Mutations at the Interface of a Minibinder for a Dendrobium Protein

The target is the reverse transcriptase zinc-binding domain-containing protein from the orchid Dendrobium catenatum, possibly one domain of it.

Target sequence: MLYFVDYDKVTWHKFIWHKHYAIRFSSFAWLAVMKGLKTADILSERNIYINPICPLCEKEEESILHLFFQCDFSFEVLITLIPDAGNFLLRPTILQIFEFLDEIQRFNSNERNFSFLMICCLVYFIWRERNSRRFMQKKASPMVVLNLAASAIVLKSRRWKIWENFAASFPSCYIRQTGFQVDQTPATGL

Starting minibinder, the first current lead: MKAEDYTLAEVRRLLAEGYSVYYIAPLDEDEDEIVYVLIDPDGNQSFVAVKDGAEFRGVEVSPR

In silico complex, binder last:
């Protein structure tokens, strides 16, 4: 007898709709997982045609899997935020990076939710940069996109009053280096 | 490409003339400006930016 489990509720809903989610970031991350973002490959299935080349890297065809995180642009942003993501044998998908963060045993639930917020926020700002390039002809560098995401994460997480514990649990992440150094000169776009 | 600016009235008129509209993406943080593709009855496509254009989001419009 085949046994079926509702995989969506167990695997990825908790990553996006965690206790401290930010509605804007989580909504776009949810669309990315559900293939609701209008990338060139998805639009072509509906006979809507835009330049199929990813506007971020300008090298490969655009898809959700490419944007998150096979793309050179988006992968650079990811590994600068979370250097351990550079240890994947192949560049991770959104779900693979969430699963990696969920498996960090030393994280308590708040630290785990902060790591999920980081990924959801990154998805939003990468998608925003993609739209800016395609439809407004305005380009920002990977470091500008990273700094926008980092600033939004710090602002959102200040209300949690627990982000200092996360710094101890995840000292290599970019937020640790910039968001917790109030007495130092701000990093220049890195 | 740069999406050309269209007004609400221009889009409403084109829909009444048999154009289709499909949501593509927001352009700004507040989602005040939204990109759509307009498809005329012959299948020609134009990407347009519509200020305060949220009313066309999620609309499946058939030609009249």
């Amino acid at each position: 007898m085949l046994y079926f489990v509702d995989y969506d509720k167990v695997t990825w809903h908790k990553f996006i709709w965690h206790k401290h989610y930010a509605i804007r970031f989580s909504s776009f991350a949810w669309l990315a997982v559900m293939k609701g973002l209008k990338t060139a490959d998805i639009l072509s299935e509906r006979n809507i045609y835009i330049n199929p080349i990813c506007p971020l890297c300008e090298k490969e065809e655009e898809s959700i899997l490419h944007l998150f995180f096979q793309c050179d642009f988006s992968f650079e942003v990811l590994i600068t935020l979370i250097p351990d993501a550079g240890n994947f044998l192949l560049r991770p998908t959104i779900l693979q990076i969430f699963e990696f963060l969920d498996e960090i045993q030393r994280f308590n639930s708040n630290e785990r939710n902060f790591s999920f917020l980081m990924i959801c926020c990154l998805v939003y700002f990468i998608w925003r940069e993609r739209n800016s390039r395609r439809f407004m002809q305005k380009k920002a560098s990977p470091m500008v996109v990273l700094n926008l995401a980092a600033s939004a994460i710090v602002l959102k997480s200040r209300r949690w009053k627990i982000w200092e514990n996360f710094a101890a649990s995840f000292p290599s992440c970019y937020i640790r280096q910039t968001g917790f150094q109030v007495d130092q000169t701000p990093a220049t776009g890195l | 490409m740069k999406a050309e600016d269209y007004t609400l009235a221009e889009v409403r008129r084109l829909l009444a003339e048999g154009y289709s509209v499909y949501y593509i993406a927001p352009l700004d943080e507040d989602e005040d400006e939204i990109v759509y593709v307009l498809i005329d009855p012959d299948g020609n496509q134009s990407f347009v930016a519509v200020k305060d254009g949220a009313e066309f989001r999620g609309v499946e419009v058939s030609p009249r």

Every structure and every outcome below is a model's computed view of the interface; nothing here was measured in a lab.

1. Q: What happens to binding in the M1F + F47Y variant, built on the starting design?

A: It likely goes down, and by a lot. Binder residue F47 sits on strand 3, where its ring rests against I48, I50 and F135 of the target. As Y47 it keeps I50 and F135 and gains a hydrogen bond to the backbone of Y49, but it loses I48. At the binder's first residue, F1 keeps M1's contact with F135 and adds I50. One possible reason for the drop is that tyrosine's polar hydroxyl suits this greasy patch poorly, though the two mutations are not separated. The starting design remains the current lead.

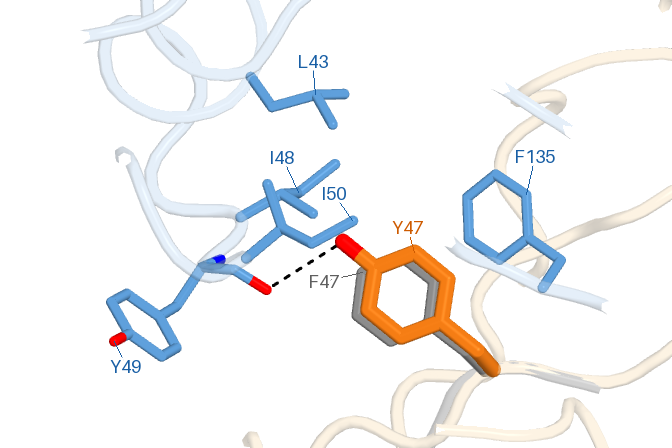
Close-up of F47Y with target residues L43, I48, Y49, I50 and F135; the old side chain is gray, the new one orange and the target's residues blue. Throughout, dashed lines are the polar contacts of just the one model drawn; the text goes by what most predictions agree on, which may be fewer bonds.

2. Q: Which direction does the affinity for the target move with P26K + F47V?

A: Downward, by a large predicted margin. P26, on strand 1 of the binder, lies against the target's F28; K26 gives that up and only grazes N131. V47 holds on to F135 but loses I48 and I50. Nearby, binder residue E29 also loses its backbone hydrogen bond to R24, and M1 loses F135, while small gains by Y23 on K38 and L27 on N131 do not make up for it. Valine is smaller than phenylalanine and lysine is charged where proline was not, so both probably cover the target's nonpolar surface less well. Which one costs more is unknown. The starting design is still the current lead.

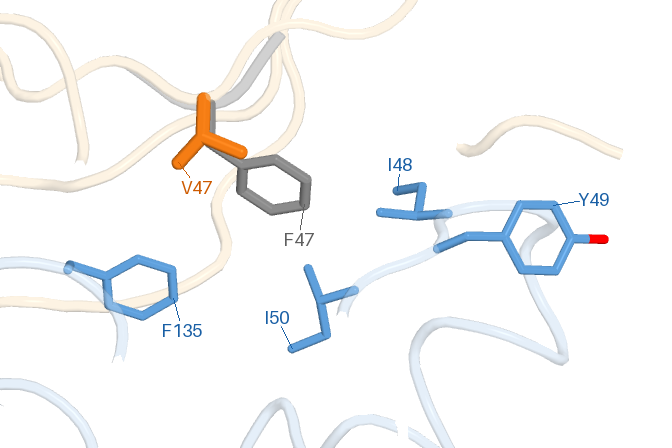
Close-up of F47V with target residues I48, Y49, I50 and F135.

3. Q: Can I order M1L + A3V without worrying about losing binding?

A: Yes, binding should hold about steady, according to the prediction. Both residues lie in the binder's opening loop. L1 touches the target's F135 just as M1 does, which fits one nonpolar side chain standing in for another. V3 also stays against F135, but the backbone-to-backbone hydrogen bond that A3 makes there is gone. K2's contact with Q137 and F47's with F135 disappear too, so the contacts alone would suggest a loss and do not explain the even result. With no gain, the pair is not carried forward.

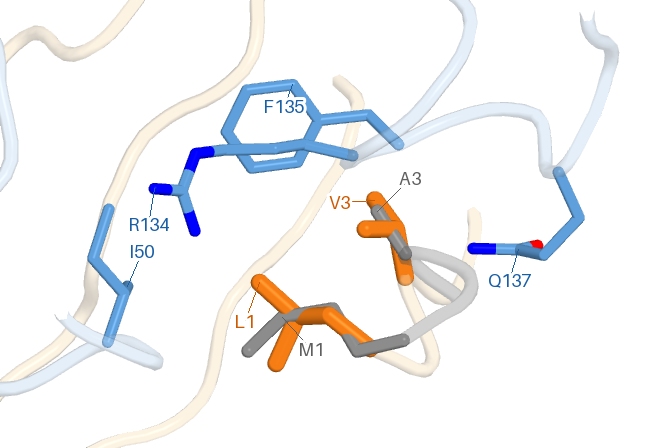
Close-up of M1L and A3V with target residues I50, R134, F135 and Q137.

4. Q: Does the V35A + V59L variant still hold onto the target as well as before?

A: No, it is predicted to hold on less well. V35 sits on strand 2 of the binder and presses on the target's F135. A35 still reaches F135, but alanine is smaller and probably covers less of that ring. M1 loses its own contact with F135. Residue 59, in a loop, has no steady contact with the target as either valine or leucine, so its share in the result cannot be read from the interface. The starting design stays the current lead.

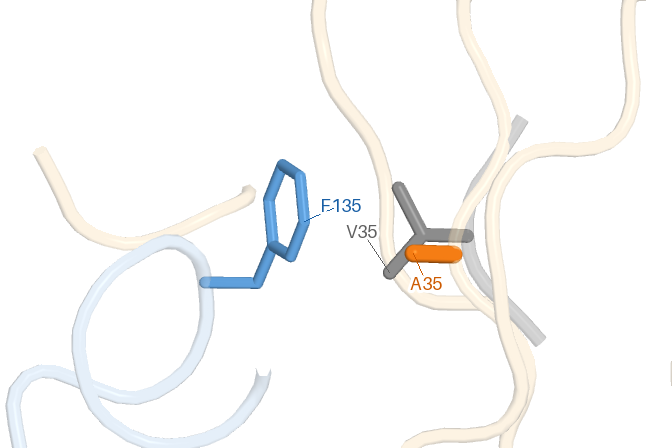
Close-up of V35A with target residue F135.

5. Q: Rate V35A + G53A as positive, negative, or null for affinity.

A: Negative, most likely, and strongly so. V35A returns with a different partner, and the contact changes are the same as in step 4: A35 stays on the target's F135, while M1 lets go of it. G53 is a loop residue that does not steadily touch the target before or after the change. The smaller side chain at 35 again offers a plausible reason for a loss, but the contacts do not show why this pair fares so badly. The starting design is kept.

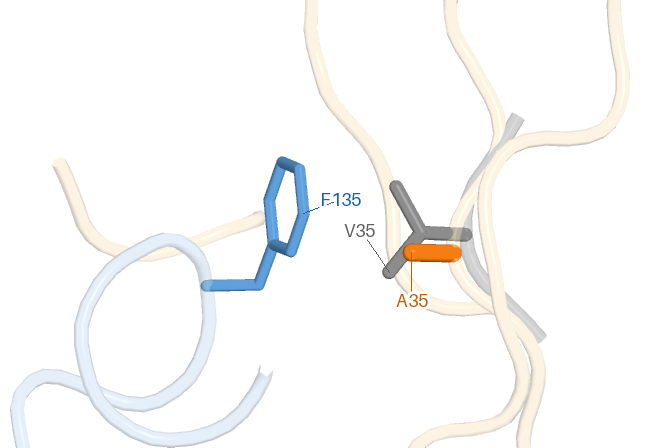
Close-up of V35A, from the variant that also carries G53A, with target residue F135.

6. Q: Should A3Q + Y23F be avoided?

A: Yes, binding is predicted to drop sharply. The model does not settle on a reliable placement for this variant, so its new contacts cannot be read. What is at stake is clearer: in the current lead, A3 pairs backbone to backbone with the target's F135 and also rests against it, while Y23, on strand 1, makes a backbone hydrogen bond to K38. Glutamine is larger and more polar than alanine, which may suit the spot beside F135 poorly. The effect of Y23F cannot be separated from it. The starting design remains the lead.

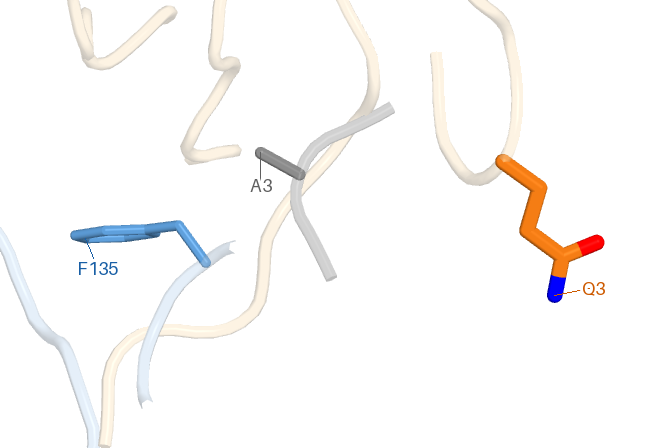
Close-up of A3Q, laid onto the earlier design's pose, with target residue F135.

7. Q: What happens to binding in the K2E + L27Y + V35T variant?

A: It likely goes down, a long way. The model again gives no trustworthy position for the altered binder. In the current lead, K2 lies against the target's Q137, L27 sits in a loop against F135 and M136, and V35 covers part of F135. The mutations reverse a charge at 2 and bring polar groups to 27 and 35. Added polarity beside F135 is a reasonable suspect, but three changes made together leave the blame shared. The starting design holds its place.

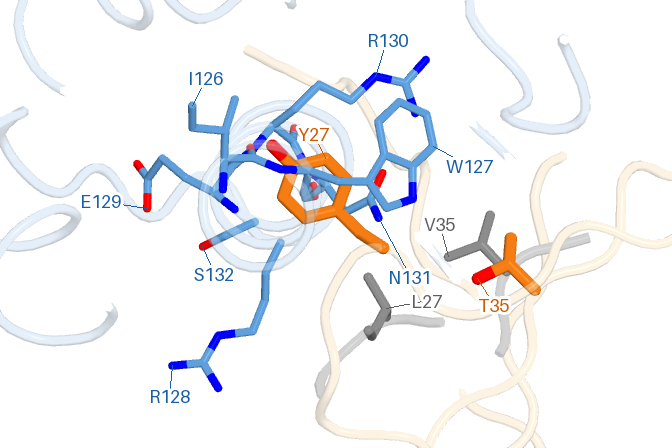
Close-up of L27Y and V35T, laid onto the earlier design's pose, with target residues I126, W127, R128, E129, R130, N131 and S132.

8. Q: Which direction does the affinity for the target move with K2Q + E29W + V37G?

A: Downward, and far, in the prediction. No dependable arrangement emerges for the mutant. In the current lead, loop residue E29 forms a salt bridge with the target's R128 and a backbone hydrogen bond to R24; V37, on strand 2, covers I48; and K2 meets Q137. Tryptophan has no negative charge to offer R128, and glycine has no side chain to lay on I48, so either could plausibly hurt. The step does not show which matters more. The starting design is still the current lead.

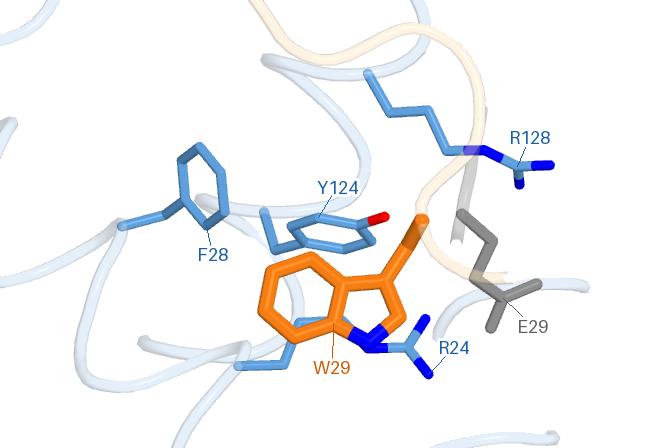
Close-up of E29W with target residues R24, F28, Y124 and R128.

9. Q: Can I order E33L + K51R + A54S without worrying about losing binding?

A: Yes, binding should improve, by the model's estimate. E33 is on strand 2, K51 on strand 3 and A54 in a loop, and none of them steadily touches the target before or after mutation. The differences appear elsewhere: M1 now also reaches I50, and L27 also reaches N131. How the three mutations would bring this about is not visible in the contacts, and no single one can take the credit. All three are carried forward, and this variant becomes the current lead.

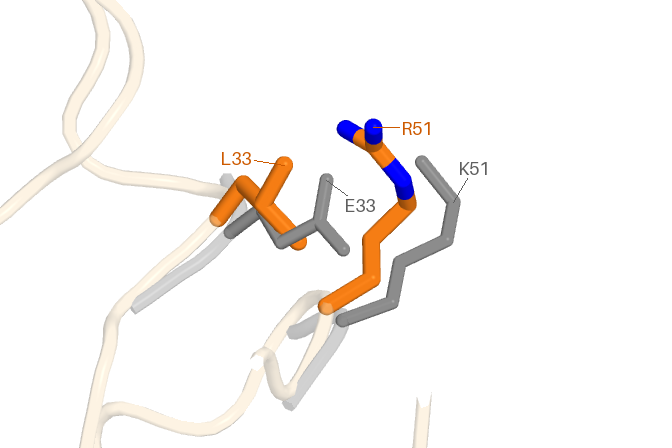
Close-up of E33L and K51R; no target residue is close enough to be drawn.

10. Q: Does the I24A + E29D variant, built on the new lead, still hold onto the target as well as before?

A: No, it is predicted to hold on much less well. The model cannot place this variant with confidence. I24, on strand 1, normally fills space against the target's L43 and F135, and E29 bridges to R128. Alanine is much smaller than isoleucine and would probably leave part of that nonpolar surface uncovered. Aspartate keeps the negative charge of glutamate, so it looks the milder change, though this pair alone cannot prove that. The lead from step 9 stays.

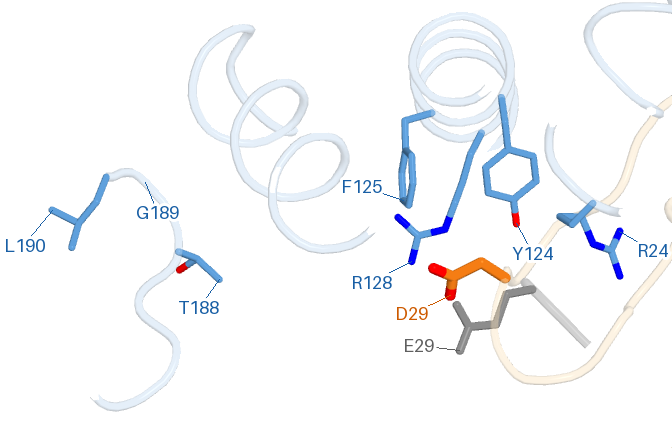
Close-up of E29D, from the variant that also carries I24A, with target residues R24, Y124, F125, R128, T188, G189 and L190.

11. Q: Rate Y23Q + E29D as positive, negative, or null for affinity.

A: Negative, most likely, with a large predicted loss. Here too the modelled pose is unreliable. Y23 makes a backbone hydrogen bond to the target's K38, and E29 again becomes aspartate with its charge intact. Glutamine lacks tyrosine's aromatic ring, which may matter on this strand, but the contacts cannot confirm it, and E29D is present in both this step and the last. The lead from step 9 stays.

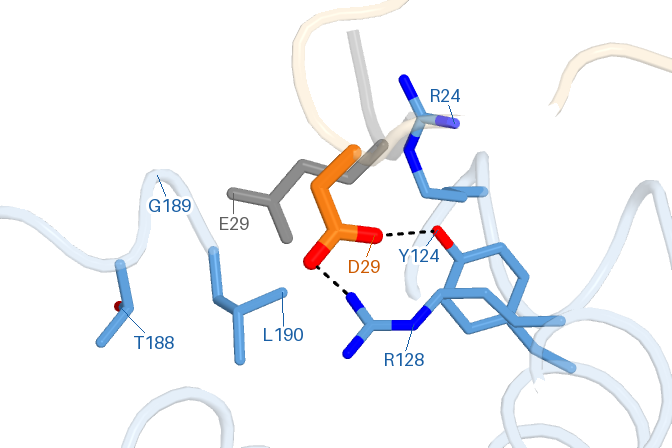
Close-up of E29D, from the variant that also carries Y23Q, with target residues R24, Y124, R128, T188, G189 and L190.

12. Q: Should L27I + Q45H + V61T be avoided?

A: Yes, binding is predicted to drop heavily. I27 still covers the target's F135 and M136 but loses N131. Q45, on strand 3, uses its side chain to hydrogen-bond to the backbone of N47 and Y49; H45 keeps only N47 and leans on I48 instead. M1 also loses F135 and a backbone hydrogen bond with R134. Residue 61 does not steadily touch the target in either form. The lost hydrogen bonds are a likely part of the cause, but the mutations are not separated. The lead is unchanged.

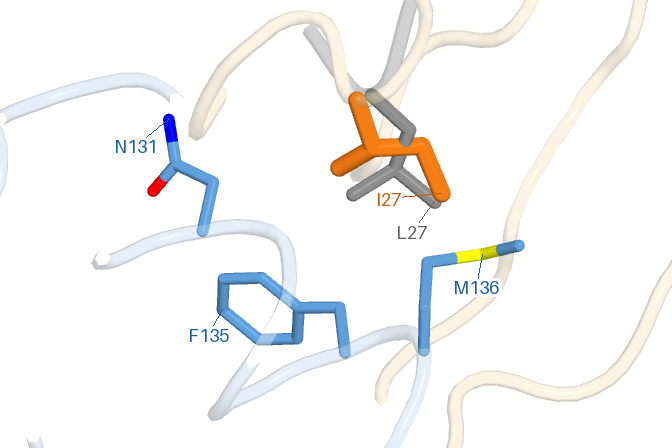
Close-up of L27I with target residues N131, F135 and M136.

13. Q: What happens to binding in the E29D + E31D variant?

A: It likely goes up. D29 keeps the salt bridge with the target's R128 and the backbone hydrogen bond to R24, and adds a hydrogen bond to Y124. In the same loop, E31 merely brushes F28, whereas D31 forms a salt bridge with R24. D28 gains a backbone hydrogen bond to R24, and A25 now touches N131. Negative charges facing two arginines offer a sensible explanation. E29D also appears in the losses of steps 10 and 11, so its partners there fall under suspicion, though E31D may be what helps here. Both mutations are carried forward in the new current lead.

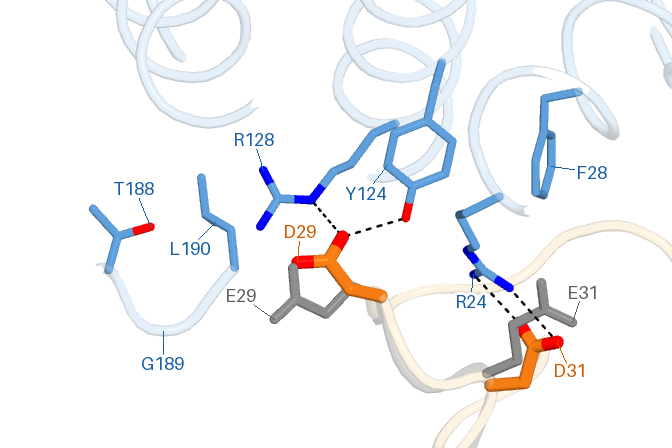
Close-up of E29D and E31D with target residues R24, F28, Y124, R128, T188, G189 and L190.

14. Q: Which direction does the affinity for the target move with I24A + V35A + G53A?

A: Downward, by a wide predicted margin. The variant has no reliable modelled pose. In the current lead, I24 covers the target's L43 and F135, and V35 also covers F135; G53 makes no steady contact. Trimming two nonpolar side chains that share F135 probably weakens the grip there, in line with the earlier losses involving each. The lead from step 13 stays.

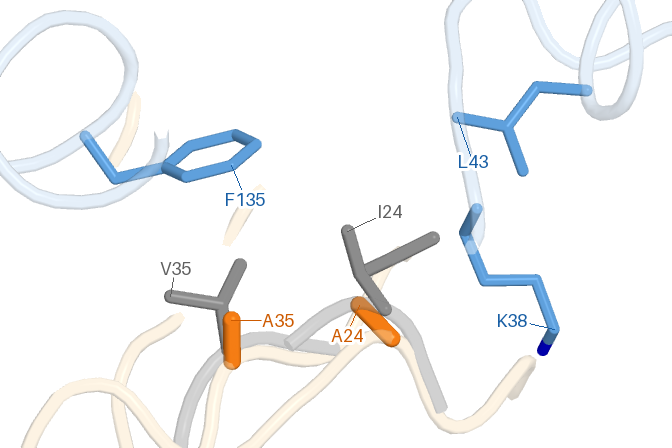
Close-up of I24A and V35A, laid onto the earlier design's pose, with target residues K38, L43 and F135.

15. Q: Can I order D29P + V37A without worrying about losing binding?

A: No, binding likely drops. P29 rests against the target's R24 but gives up the salt bridge with R128 and the hydrogen bonds to R24 and Y124. Around it, D28 loses its backbone hydrogen bond to R24, D31 its salt bridge with R24, and A25 its contact with N131. A37 still touches I48. Proline carries no charge to pair with an arginine, which probably accounts for much of the loss, although V37A may add to it. The lead from step 13 stands.

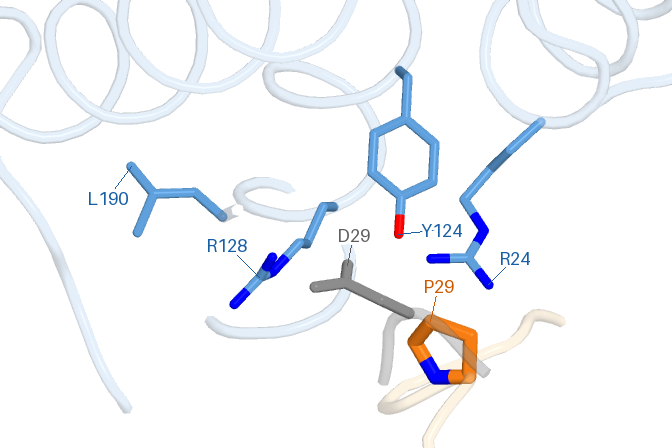
Close-up of D29P with target residues R24, Y124, R128 and L190.

The overall best is the variant from step 13, which carries E29D, E31D, E33L, K51R and A54S and is predicted to bind far better than the starting design.

Final design: MKAEDYTLAEVRRLLAEGYSVYYIAPLDDDDDLIVYVLIDPDGNQSFVAVRDGSEFRGVEVSPR

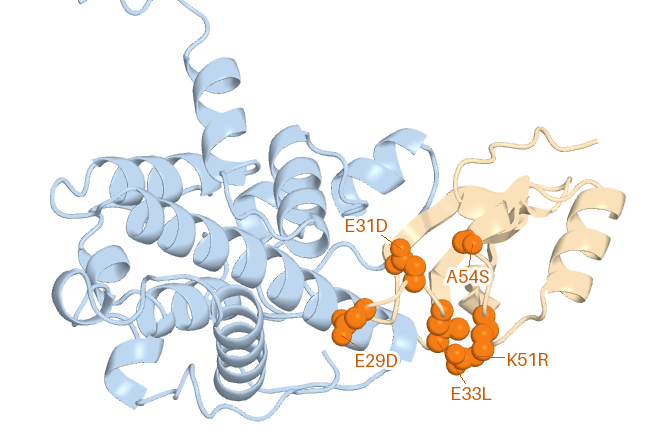
The whole final complex, with the target pale blue, the binder pale orange, and the side chains that differ from the start shown as orange spheres.

What does this target want from a binder? The predictions favor a nonpolar surface around the target's F135, built from binder residues M1, A3, I24, L27, V35 and F47, with F47 also reaching I48 and I50. Leucine seems acceptable at 1 and valine at 3, at least together. At 47, both tyrosine and valine came with large losses, so phenylalanine is the safer choice. Alanine at 35 lost in every combination tried, and alanine at 24 did so twice, which argues for keeping the bulkier side chains, though neither was tested alone.

Beside this patch, the predictions favor negative charge at 29 and 31, facing R128 and R24. Aspartate at both did best, while tryptophan or proline at 29 came with losses. Q45, with its side-chain hydrogen bonds to the backbone of N47 and Y49, and Y23, with its backbone bond to K38, look worth keeping, as do P26 against F28 and V37 against I48. What to avoid, then, is shrinking or adding polarity to the side chains around F135, and removing the charge opposite the arginines. The gain from E33L + K51R + A54S is a reminder that positions away from the target can matter too, for reasons the contacts do not reveal.